A tryptophan stood out at this site, lodged between the two cysteines of a CPWC motif. It belonged to our target, a YruB family glutaredoxin, and we met it with a helical minibinder of 69 residues.

Target sequence: MQHPKIQIYTTPSCPWCKKAKSYFRELGIDFKEIDVSKDQKAAEELVRKTHQMGVPVIQIGNQYVIGFDKNKIERLLGIN

Starting binder: MSIEELKKEAKRLLKKKNRKEKLEAYKELQGMKERLMDSGDDSDENQEKYNAIMEFSKVLYERIMRSKD

The two are predicted to dock like this:
Amino acid sequence: MQHPKIQIYTTPSCPWCKKAKSYFRELGIDFKEIDVSKDQKAAEELVRKTHQMGVPVIQIGNQYVIGFDKNKIERLLGIN
Amino acid sequence: MSIEELKKEAKRLLKKKNRKEKLEAYKELQGMKERLMDSGDDSDENQEKYNAIMEFSKVLYERIMRSKD
Repeated sequence: MQHPKIQIYTTPSCPWCKKAKSYFRELGIDFKEIDVSKDQKAAEELVRKTHQMGVPVIQIGNQYVIGFDKNKIERLLGIN
Repeated sequence: MSIEELKKEAKRLLKKKNRKEKLEAYKELQGMKERLMDSGDDSDENQEKYNAIMEFSKVLYERIMRSKD
């Protein structure tokens, strides 16, 4: 099954980043984890795209979901 | 702090007019966010509060970017 590109912007101390990763694993959906504490370019992109510095941010294709918002993620993925 | 109390406080912070006060308000929002993260309480209620702070931070950040003074 093909799905859009999924990246999760995280930090090591973020409990809701952990929940977001677990959610995608339970669905069997592959994702790339981007640790913004170790990647300044990724941190800058996060701010440029979302206008804020917090994590998690879930990128689905060209869309960025601020925070672990399960309802919004499911709408973007077409899941009920 | 309830989600309603958090929204009320964030609304107060969003009313700051000059750039210096907006930057101070932004720092205060980050402090609120850090306290939620450090609480160890990962309940759905606290997740909602955390997400709300990030959305308010976005709004304030955008206002700061537009502000010259």

That tryptophan, the target's W16, lay against the binder's third helix, which ran on past the target's I66 to its H51. Every structure and outcome I describe was computed by predicting the complex and assessing its interface, and none was measured.

## Candidate 1: Y26F/D41E

We began with Y26F/D41E. The binder's Y26, in helix 2, grazed target Q52 and M53, while D41, in a loop, grazed target W16. On this prediction, the pair would make binding much weaker. No reliable docking emerged, and such light contacts did not explain why. We kept the starting design.

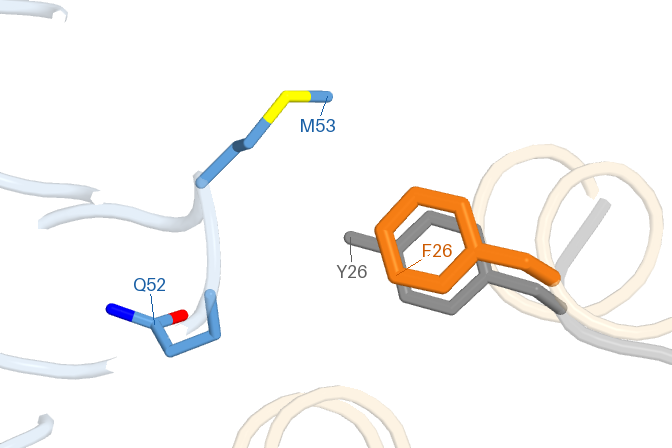
Y26F beside target Q52 and M53, with the old side chain gray, the new one orange and the target's residues blue. Only one of the repeated predictions is pictured each time, with dashes for its possible hydrogen bonds; the text counts only contacts that most of the models share.

## Candidate 2: Q47N/E62D

Q47N/E62D shortened two side chains in helix 3. Q47 lay against target W16 and F68, hydrogen bonding to the F68 backbone, and E62 leaned on and hydrogen bonded to target H51. Here, predicted binding was on par with the starting design's. N47 lost its packing against F68, but both hydrogen bonds survived, perhaps because each polar group was preserved. Neither swap was kept.

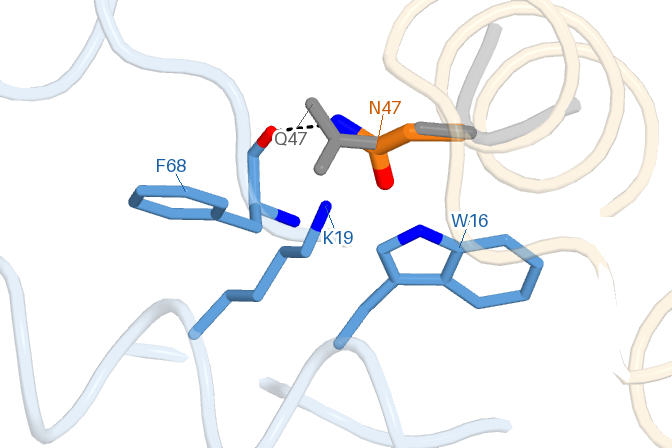
Q47N with target W16, K19 and F68.

## Candidate 3: M54I/K58F

Next came M54I/K58F, midway along helix 3. M54 covered target G54, V55, I66 and G67, and K58 rested on target Q52. This variant's affinity was estimated to be far lower than the starting design's. The model could not place it with confidence, so we dropped it. A branched isoleucine or a rigid ring may have fitted poorly where flexible chains had lain.

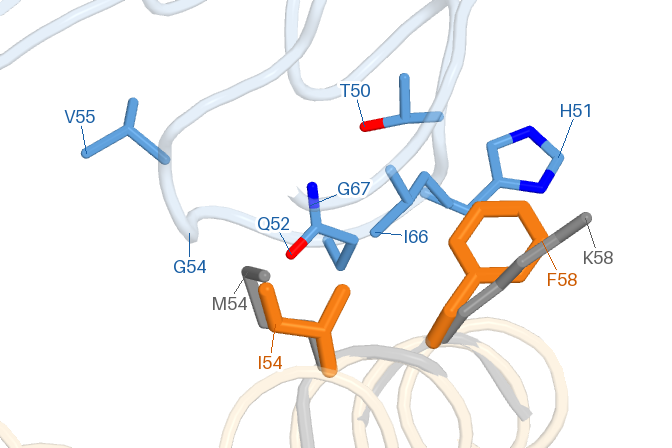
M54I/K58F laid onto the earlier design's pose, near target Q52, G54, V55, I66 and G67.

## Candidate 4: Q47M/Y50H

Q47M/Y50H changed two neighbors of target W16. The binder's Q47 also touched target F68, and both it and Y50 hydrogen bonded to the target's backbone, at F68 and V55 respectively. When the pair was modeled, the complex was stabilized, and this became the best design so far.

Both hydrogen bonds disappeared, yet M47 still packed against W16 and F68, and H50 against W16. The binder's D42 gained a backbone hydrogen bond to W16, and its M54 reached target Q52. Methionine plausibly suited those aromatic rings, although neither swap could be credited alone.

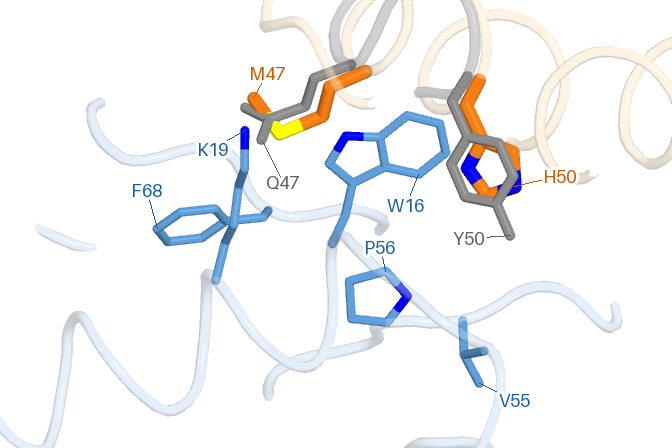
Q47M/Y50H with target W16, V55 and F68.

## Candidate 5: K33R

In helix 2, K33R replaced a lysine that only brushed target M53 and G54. The variant was predicted to be better able to bind than the best design so far, and we carried it forward. R33 settled onto G54. Glycine leaves the backbone exposed, and arginine's longer reach and flat tip probably covered it better.

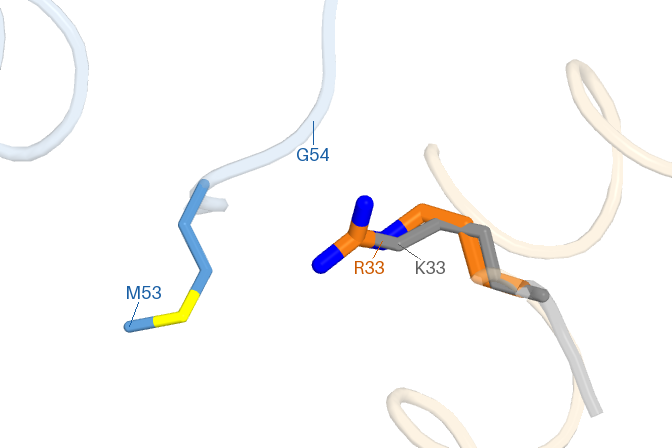
K33R beside target M53 and G54.

## Candidate 6: E62H

E62H replaced the glutamate that packed and hydrogen bonded against target H51. On this prediction, the swap would weaken binding greatly, and it was discarded. H62 made no lasting contact, and the binder's K58 slipped off target Q52. Since aspartate had held on here, H51 seemed to favor an acidic partner.

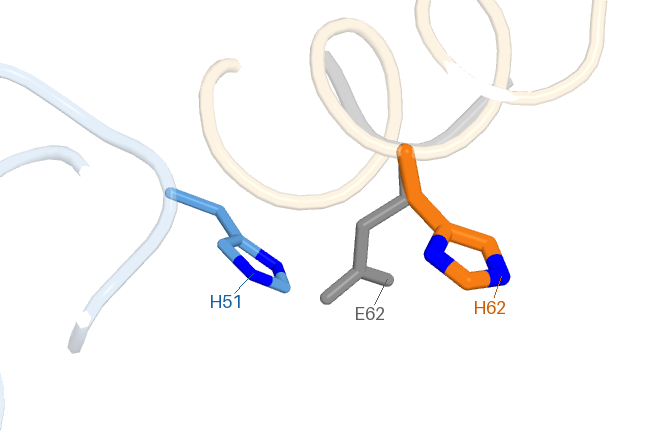
E62H with target H51.

## Candidate 7: N51S/Y61W

With N51S/Y61W, one side chain shrank and another grew. The binder's N51 sat against target G67, and Y61 against target V47 and H51. Binding for this variant was assessed as far weaker than for the best design so far. The model offered no dependable arrangement, and we set it aside. Lost packing or crowding could each have been responsible.

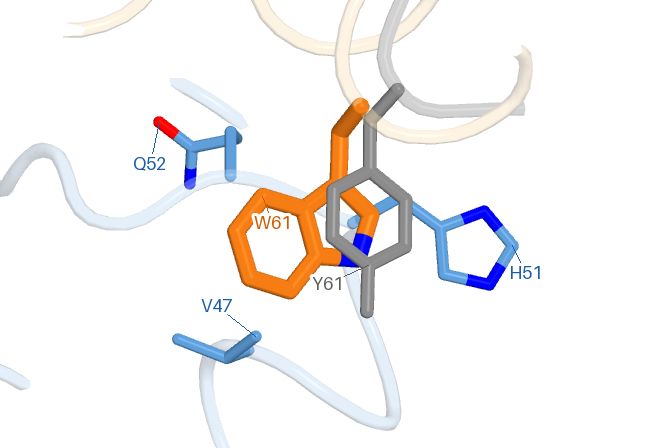
Y61W near target V47, H51 and Q52.

## Candidate 8: M37F

M37F concerned a helix 2 methionine lying across the target's C14, P15 and W16. Its affinity was estimated to be lower than that of the best design so far, so methionine stayed. F37 touched target S13, C14 and P15 but missed W16, as now did the binder's N46. A new salt bridge from binder D44 to target K19 did not compensate. The bulky ring may have disturbed the fit around the motif.

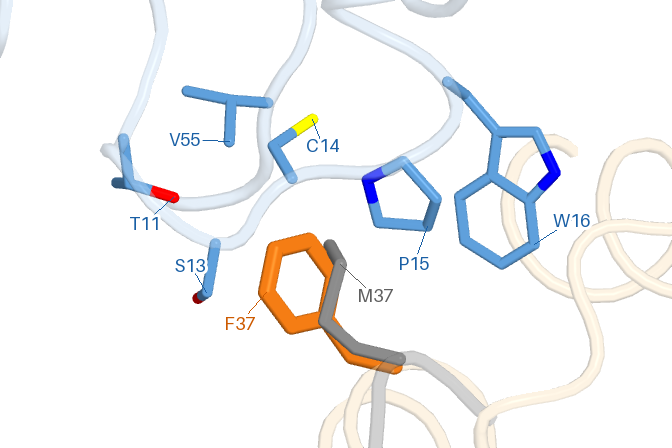
M37F with target S13, C14, P15 and W16.

## Candidate 9: M37I

M37I put a branched chain in place of that same methionine on target C14, P15 and W16. When it was modeled, the complex's stability was essentially unaffected, and we again kept methionine. I37 merely skimmed target S13 and W16. Close packing here therefore looked dispensable, suggesting that phenylalanine's trouble had been its bulk.

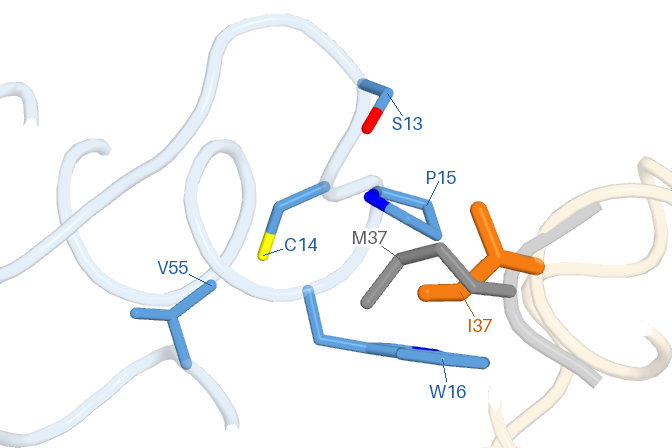
M37I with target S13, C14, P15 and W16.

## Candidate 10: N46Q

N46Q lengthened a helix 3 amide that rested on target W16. The variant was predicted to be about as able to bind as the best design so far. Q46 kept the same contact, so the extra methylene apparently added little, and we retained asparagine.

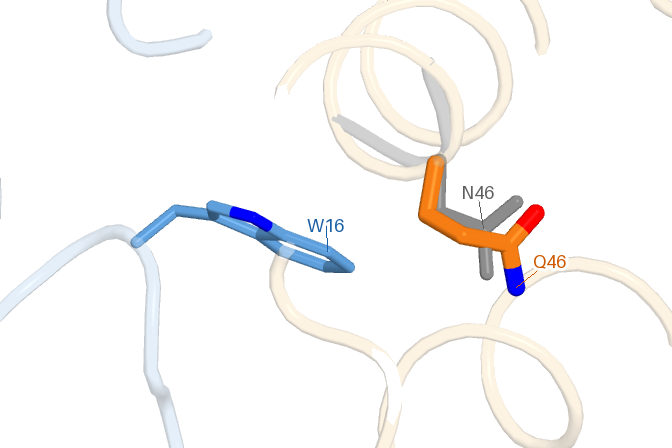
N46Q beside target W16.

## Candidate 11: M37D/M54R

M37D/M54R put charges in place of two methionines. The binder's M37 covered target C14, P15 and W16, while its M54 spanned target Q52, G54, V55, I66 and G67. On this prediction, binding would be much weaker. No trustworthy complex formed, and we dropped both swaps. Burying charge against largely nonpolar surfaces was a likely cost, at either position or both.

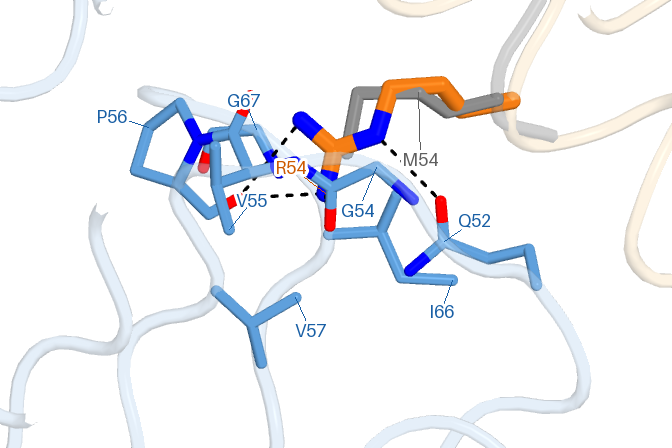
M54R among target Q52, G54, V55, I66 and G67.

## Candidate 12: N46W/Y61H

N46W/Y61H altered opposite ends of helix 3, where N46 met target W16 and Y61 met target V47 and H51. This variant's binding was computed to be far weaker than that of the best design so far. Its placement was uncertain, and it went no further. Tryptophan might have crowded W16, or histidine might have covered V47 poorly.

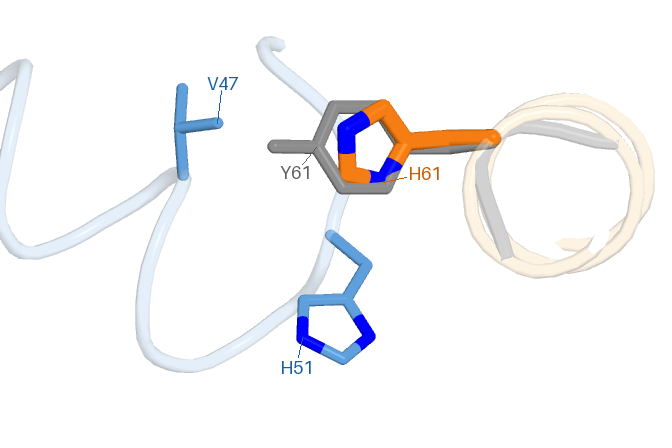
Y61H laid onto the earlier design's pose, beside target V47 and H51.

## Candidate 13: M47V/E62H

In M47V/E62H, we replaced the methionine against target W16 and F68, along with the glutamate bonded to target H51. The estimated affinity was far below that of the best design so far, and we kept neither swap. The model found no convincing way to dock it. E62H had already been very costly alone, so this told us little about valine.

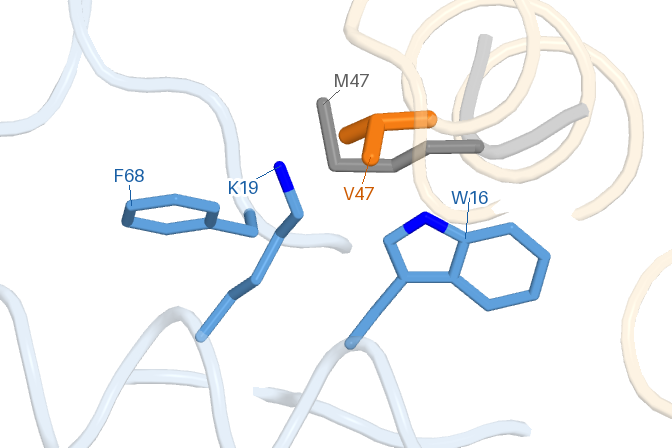
M47V with target W16, K19 and F68.

## Candidate 14: Y26F/M65L

Y26F/M65L involved Y26, by now resting on target M53, and M65, which only skirted target H51 from late in helix 3. When these were modeled, the complex was stabilized, giving a new best design so far.

F26 stayed on M53, and L65 packed against H51. Leucine may have fitted that ring more snugly, though the swaps were not separated. Y26F had also appeared in the first candidate, so suspicion there shifted toward D41E, although the surrounding design had since changed.

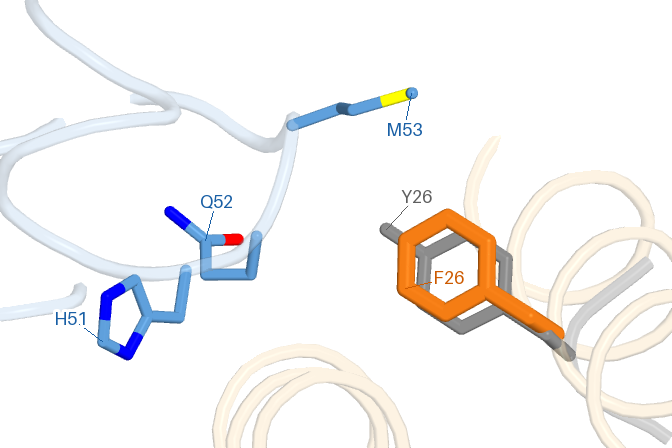
Y26F with target H51, Q52 and M53.

## Candidate 15: E55Q

E55Q removed the charge from a helix 3 residue lying against target I66. It was predicted to leave the binder about as able to bind, and we kept glutamate. Q55 touched I66 only lightly, suggesting that neither the charge nor this contact mattered much.

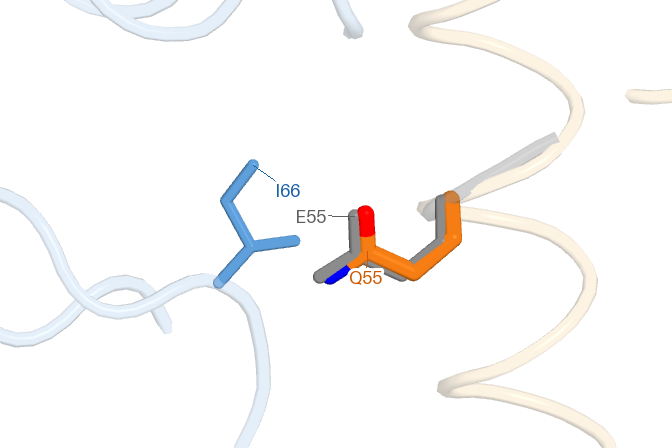
E55Q beside target I66.

## Candidate 16: Y61Q

Y61Q removed the aromatic ring that bridged target V47 and H51. On this prediction, binding would be much weaker, and tyrosine stayed. Q61 kept H51 but lost V47, and the binder's K58 lost target Q52. Tyrosine's size and shape probably mattered, a reading consistent with the paired swaps that had put tryptophan or histidine here.

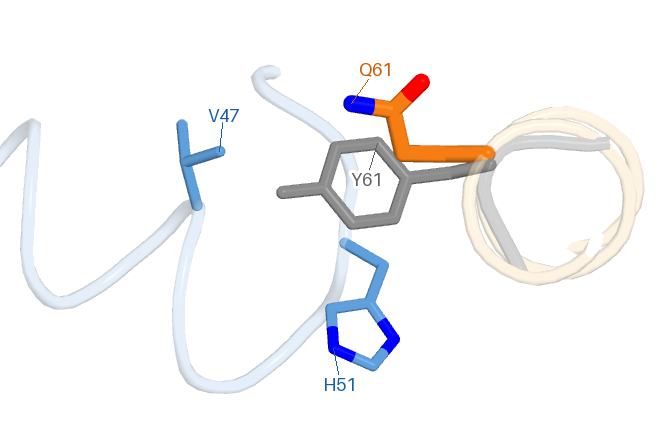
Y61Q with target V47 and H51.

## What the target wanted

The best design overall was candidate 14, carrying Y26F/K33R/Q47M/Y50H/M65L. It had a confidently modeled interface and far stronger predicted binding than the start.

Final binder: MSIEELKKEAKRLLKKKNRKEKLEAFKELQGMRERLMDSGDDSDENMEKHNAIMEFSKVLYERILRSKD

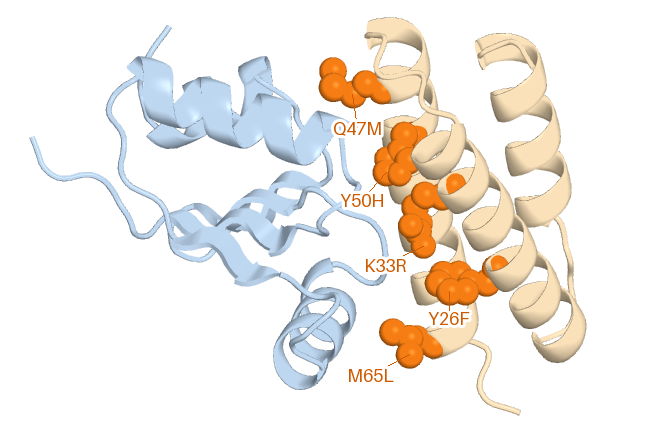
The whole final complex, with the target pale blue, the binder pale orange and side chains that differ from the start shown as orange spheres.

The predictions favored surrounding the target's W16 with the binder's M37, a modest amide at 46, and the M47/H50 pair, while the backbone of binder D42 hydrogen bonded to target W16 and K19. In the middle, they favored arginine at binder position 33 against target G54. The binder's M54 spread over target Q52, G54, V55 and I66, and was never replaced on its own.

The clearest demands lay around the target's H51, where the predictions favored tyrosine at binder position 61, also reaching target V47, and an acid at 62. L65 joined them, introduced together with F26 against target M53. Binder positions 37, 46 and 55 tolerated conservative swaps.

The changes to avoid were phenylalanine at 37, glutamine at 61 and histidine at 62, and, on the less certain evidence of a paired swap, charges in place of the methionines at 37 and 54.